Changing a minibinder against BrxF, variant by variant

The target was BrxF, the P-loop-containing protein of the BREX-3 system from Bacillaceae, possibly represented here by a single domain.

Target sequence: MEDTLLYKIESELKSIHMRRHQLLFVVSESFNRDISFIAKQIGIPNINLNYELSKVLKNIPAKKRHRNVSNSLKQIVREKNSTILVIDHIEILYDPQLQQDPVALLEDISRNYTLIVSWSGKTNGENLVYADQDHVEYYKRDKTDGVILSQ

Starting binder sequence: MNEYLKARRIFSSIEKAIFNAENNDELYKVFDKVYKLLKKLSKENKELEKKIEEYFEELEKSEFSEELVDKLFDLFAEVAAEFYVELGERN

Every structure and outcome described here was computed, and none was measured.

The first variant, D32K + S42A, was strongly disfavored by the calculation relative to the starting design, which remained the reference. Neither D32, in the binder's second helix, nor S42, in a loop, had been in steady contact with the target, yet the variant could not be placed on BrxF with confidence. The contacts do not explain this.

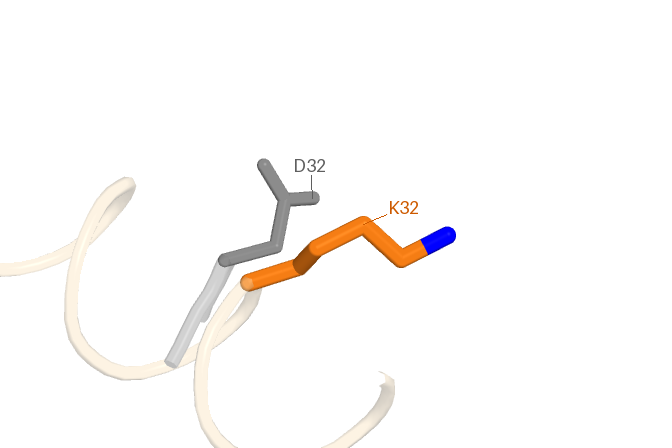
The binder's D32K change, with no target residue near enough to draw; close-ups show old side chains in gray, new ones in orange and target residues in blue. These views use one predicted model apiece and draw its polar contacts as dashes; the text counts only contacts that most of the models share.

With Y4M + V85K, the modelled interface deteriorated sharply, and the reference was kept. Y4, in the binder's first helix, had hydrogen-bonded to the target's N48 and rested against N50, H89 and E91. V85, in the fourth helix, had lain against the target's Y51 and K55. Methionine lacks tyrosine's ring and hydroxyl, and lysine would bring a positive charge near the target's K55. Either could have been costly, but no reliable binding arrangement emerged to show which.

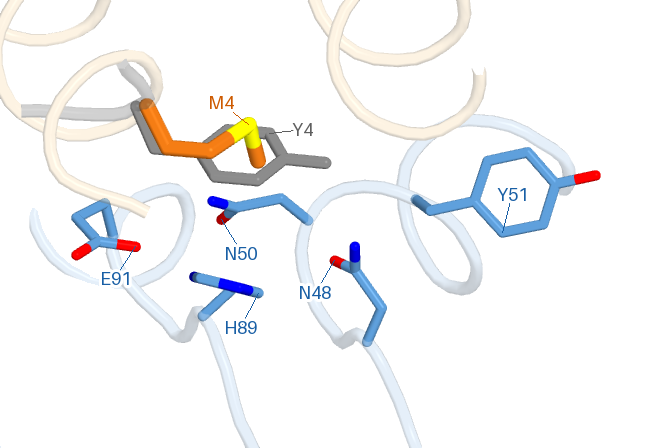
Y4M beside the target's N48, N50, Y51, H89 and E91, with the variant overlaid on the earlier design's pose.

L5N + E89Q was predicted to bind far more weakly and was dropped. The binder's L5, in the first helix, had nestled against the target's E91, S120 and Y130, while its E89, in the fourth, had leaned on the target's Y51. The variant's position on the target was too uncertain to assign contacts. Replacing leucine with a small polar amide may have removed useful nonpolar surface, although the lost charge at position 89 could also have mattered.

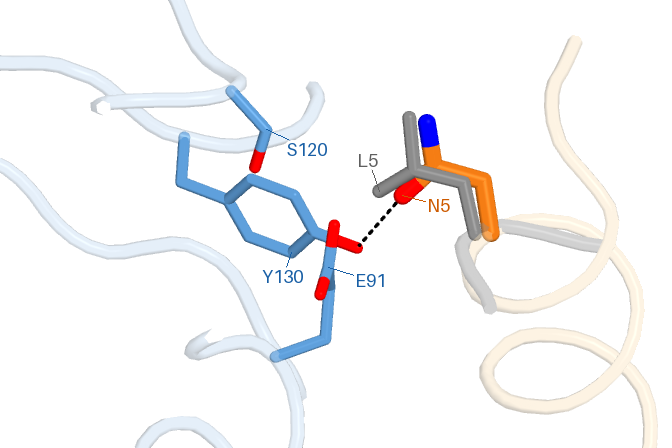
L5N near the target's E91, S120 and Y130.

E15Y + E78F outperformed the starting design in silico. In the binder's first helix, E15 had sat close to the like charges of the target's D95 and E137, whereas Y15 rested on the target's P96 and V136. In the fourth helix, E78 had only grazed the target's R65, whereas F78 lay against K58, whose long hydrocarbon stem can accommodate a ring. The backbone of the binder's A77 also gained a hydrogen bond to the target's R65, while the binder's F19 left the target's Q97. Relief of repulsion and added nonpolar contact are both plausible reasons for the gain. The two changes were carried forward in the new reference.

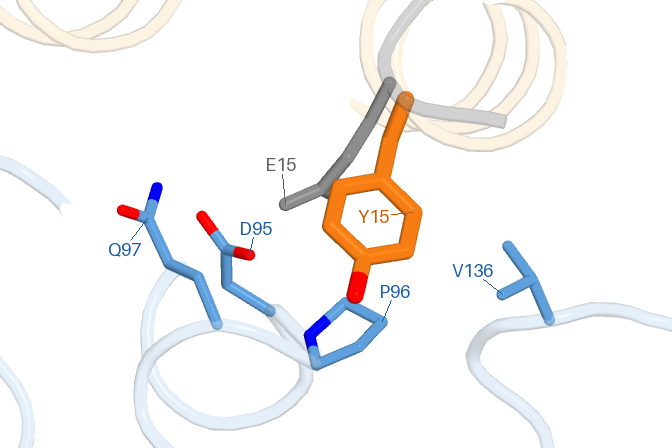
E15Y among the target's D95, P96, Q97 and V136.

The modelled interaction got weaker with F11Y, so phenylalanine stayed. Neither ring at this first-helix position made lasting contact with the target. Elsewhere, the binder's E82 settled against the target's K58, and its Y4 lost contact with the target's E91. The extra hydroxyl may have disturbed the binder's own packing, but the contacts offer no direct explanation.

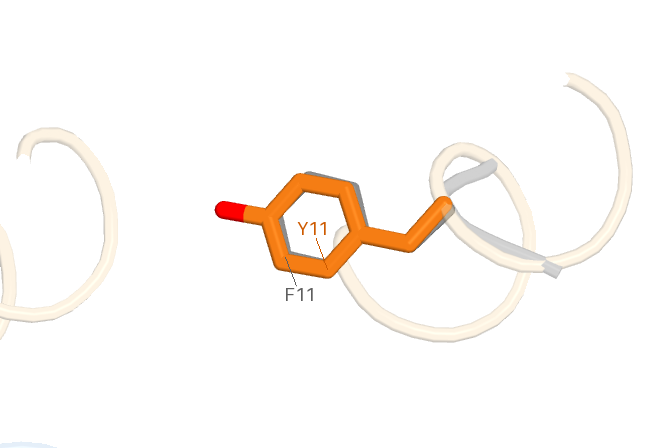
F11Y in the binder, with no target residue close enough to be drawn.

R8N + S12K, both in the first helix, underperformed by a wide margin and was discarded. The binder's R8 had lain along the target's E91 and D95 and formed salt bridges with D95 and E137. N8 still touched E91 and hydrogen-bonded to its backbone and to the target's Y130, but a neutral amide cannot form salt bridges. K12 kept S12's contact with the target's E137 but not its hydrogen bond to H135. The binder's Y15 traded the target's V136 for a hydrogen bond to Q97, and its Y84 left the target's S54. A positive charge at position 12 apparently could not stand in for the original pair.

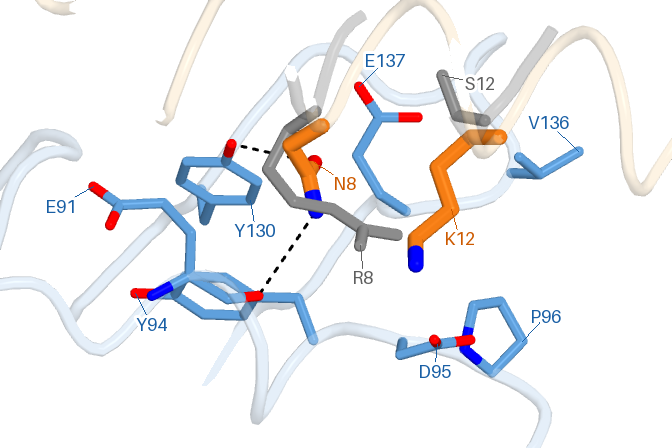
R8N + S12K with target residues including E91, D95, Y130 and E137.

The calculation disfavored L5Q + D25K, leaving the reference unchanged. The binder's Q5 still touched the target's E91 and made a hydrogen bond to S120, but it lost leucine's contact with Y130. Position 25, in the second helix, had no steady partner before or after. The binder's S12 switched its hydrogen bond from the target's H135 to E137, and its Y15 came off the target's V136. The result was consistent with a preference for a nonpolar residue beside the target's Y130, though D25K may have contributed.

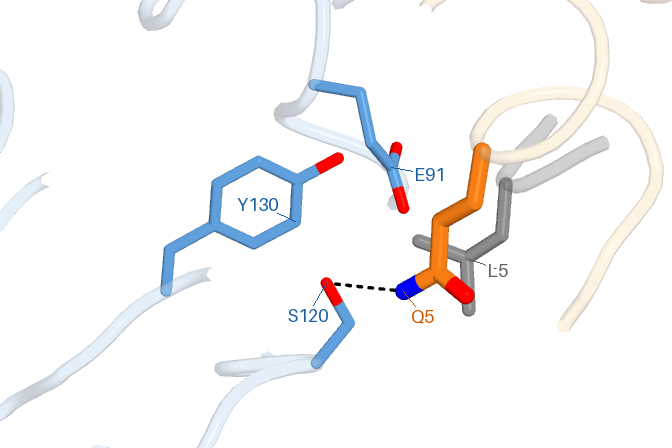
L5Q beside the target's E91, S120 and Y130.

For S12Y + E82Q, predicted binding was much weaker, and neither change was kept. The binder's Y12 rested on the target's H135 and V136, giving up serine's hydrogen bond to H135 and its contact with E137. In the fourth helix, Q82 made a hydrogen bond to the target's K58 where E82 had made a salt bridge. The binder's Y15 lost the target's V136, and its L5 lost the target's E91. The large ring may have crowded out Y15, and the neutral amide probably attracted the lysine less.

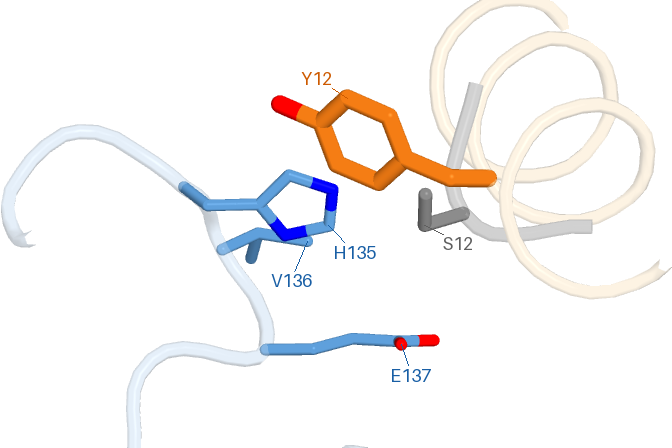
S12Y next to the target's H135, V136 and E137.

The modelled interface deteriorated greatly with L5D + R8Y, which was also set aside. No dependable placement on the target was found. Aspartate would put a negative charge where the binder's L5 had touched the target's acidic E91, and tyrosine would remove R8's salt bridges to the target's D95 and E137. Both changes plausibly made the first helix a poorer match for this acidic surface.

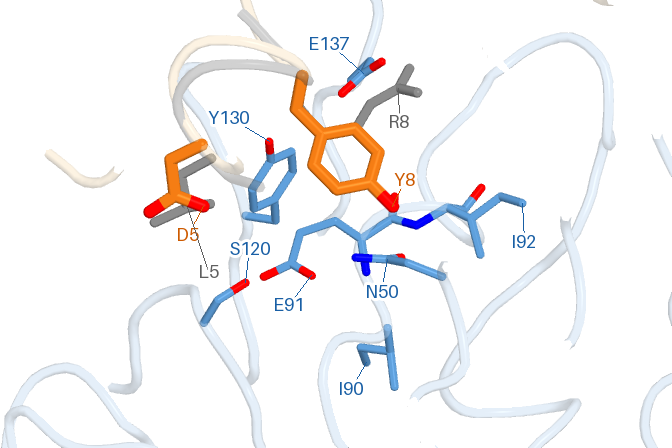
L5D + R8Y near the target's E91, S120, Y130 and E137, with the variant overlaid on the earlier design's pose.

D70Q + D74M fell far below the reference in silico and was not retained. In the binder's fourth helix, D70 had formed a salt bridge with the target's K63, and D74 had hydrogen-bonded to the backbone of the target's A62. The variant docked differently, with Q70 hydrogen-bonded to the backbone of the target's K55 and M74 merely brushing the target's Y51. This suggests that one or both aspartates helped to fix the helix in place.

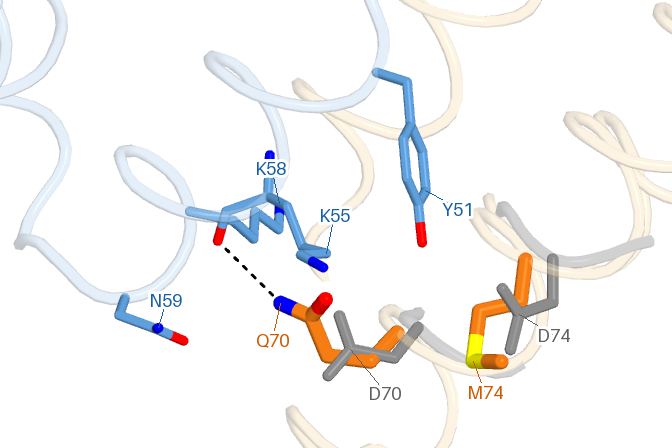
D70Q + D74M with the target's Y51, K55, K58 and N59, the old binder overlaid on the new pose.

G88A was heavily disfavored by the calculation, and glycine stayed. This fourth-helix residue had only skimmed the target's N48 and Y51, and alanine skimmed N48 alone. Farther back along the helix, however, the binder's F73, A77 and V85 lost contacts with the target's A62, R65 and S54, respectively. Although alanine usually stabilizes a helix, even a methyl group here may have kept the helix from seating closely.

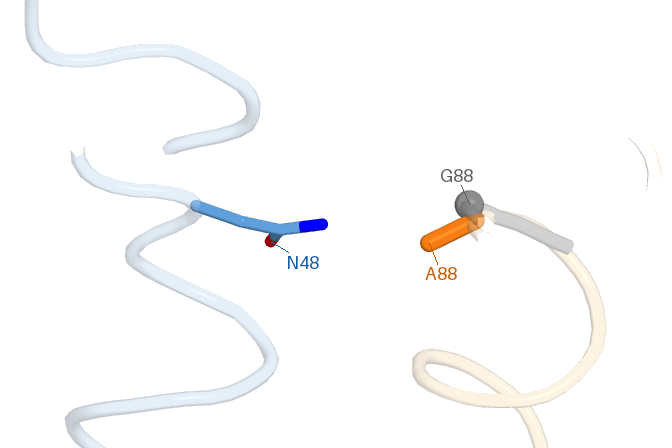
G88A beside the target's N48, with the old binder overlaid on the new pose.

F78L + A81V left the modelled interaction about as strong as before, so the reference stood. In the fourth helix, L78 touched the target's A62 instead of K58, while V81 kept alanine's contact with K58 and added S54 and R65. The binder's Y15 gained contact and a hydrogen bond with the target's D95, and its F19 reached the target's V136. Meanwhile, the binder's Y4, S12 and F73 slipped off the target's E91, E137 and A62, respectively. Gains and losses seem to have cancelled.

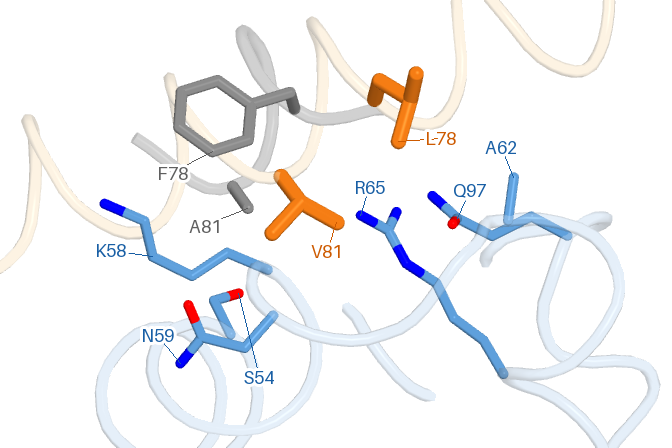
F78L + A81V among the target's S54, K58, N59, A62, R65 and Q97.

With F78W + V85T, the binder was predicted to bind much more weakly, and both changes were dropped. The larger W78 lost phenylalanine's contact with the target's K58 and scarcely reached R65. The binder's V85 had been lying against the target's Y51, S54 and K55; T85 kept Y51 and hydrogen-bonded to S54 but left K55. The binder's S12 also lost its hydrogen bond to the target's H135. A poorly fitting ring, a more polar residue at position 85, or both may have been responsible.

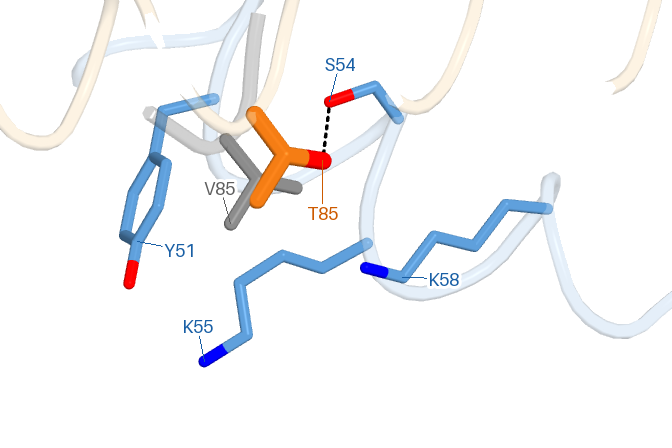
V85T near the target's Y51, S54, K55 and K58.

Y15S + F78N underperformed in silico and did not replace the reference. The binder's S15 gave up the target's P96 and V136 for a glancing contact with Q97. N78 hydrogen-bonded to the target's R65 instead of lying on K58, and the binder's S12 again lost its bond to the target's H135. Since neither original glutamate was restored, the result suggests that one or both rings contributed useful packing beyond simply removing a charge.

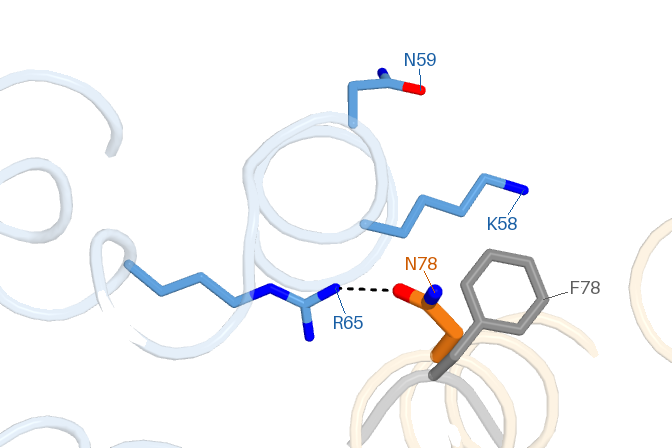
F78N with the target's K58, N59 and R65.

The modelled interface improved with K16L, which became the reference. In the binder's first helix, K16 had no regular partner on the target, whereas L16 met the target's V136. The binder shifted somewhat, and its F73 lost contact with the target's A62. Leucine is a natural nonpolar partner for valine, and this single change may have helped through that contact or through the adjusted seating.

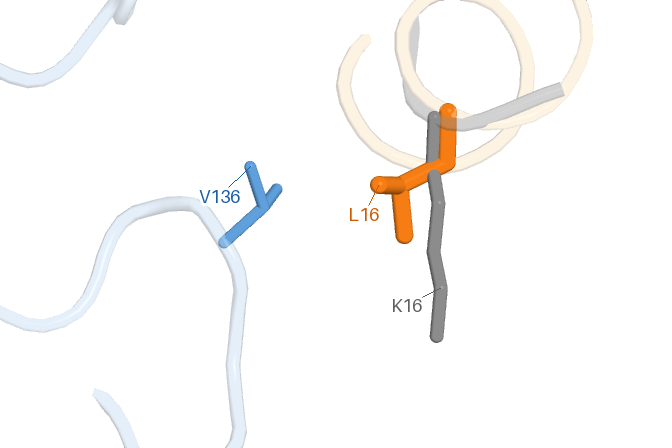
K16L beside the target's V136.

A77Y + V85I was predicted to bind more tightly than the K16L reference and took its place. In the fourth helix, Y77 preserved alanine's contact with the target's A62 and its backbone hydrogen bond to R65. It also reached the target's Q97 and D95, hydrogen-bonding to the latter. V85 had at this stage touched the target's S54 and K55, and I85 added Y51 and K58. The binder shifted again, and its R8 regained a salt bridge to the target's D95. Both larger side chains appear to have filled available space, though their contributions could not be separated.

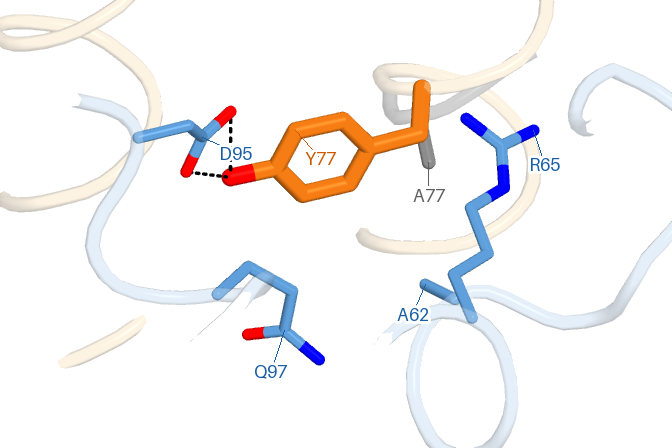
A77Y among the target's A62, R65, D95 and Q97.

The best design therefore carried E15Y + K16L + A77Y + E78F + V85I. It far outperformed the starting design in silico, and its interface was predicted with confidence, although L16 was no longer among its listed target contacts.

Final binder sequence: MNEYLKARRIFSSIYLAIFNAENNDELYKVFDKVYKLLKKLSKENKELEKKIEEYFEELEKSEFSEELVDKLFDLFYFVAAEFYIELGERN

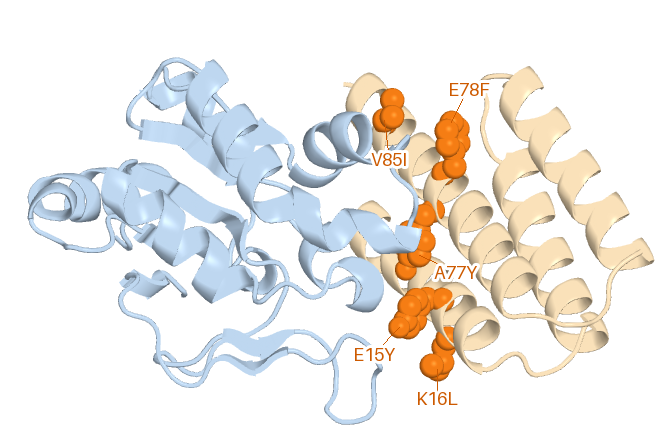
The whole final complex, with the target in pale blue, the binder in pale orange and side chains that differ from the start as orange spheres.

The predictions favored a binder that met BrxF with its first and fourth helices. On the first, they favored Y4 against the target's N48, N50, H89 and E91, a nonpolar L5 against Y130, and a positive R8 between the acidic D95 and E137. A small polar S12 suited the target's H135, and an aromatic Y15 covered P96 and V136, with leucine preferred to lysine next door at position 16.

On the fourth helix, the favored design paired acidic E66 and D70 with the target's K63, D74 with the backbone of A62, and E82 with K58. Its Y77 reached the target's D95 and Q97, while F78, A81, Y84 and I85 covered the target helix running from N50 to K58. Leucine at position 78 was tolerated together with valine at 81.

The calculations argued against alanine in place of the binder's G88 and tyrosine in place of F11. With less certainty, because the changes came in pairs, they also argued against polar residues at positions 5 and 85, an acid at 15, long or bulky residues at 12, tryptophan at 78, and removing the charges at 8, 70, 74 and 82. Overall, they favored adding well-fitting nonpolar surface while keeping the salt bridges, and new hydrogen bonds did not make up for losing either.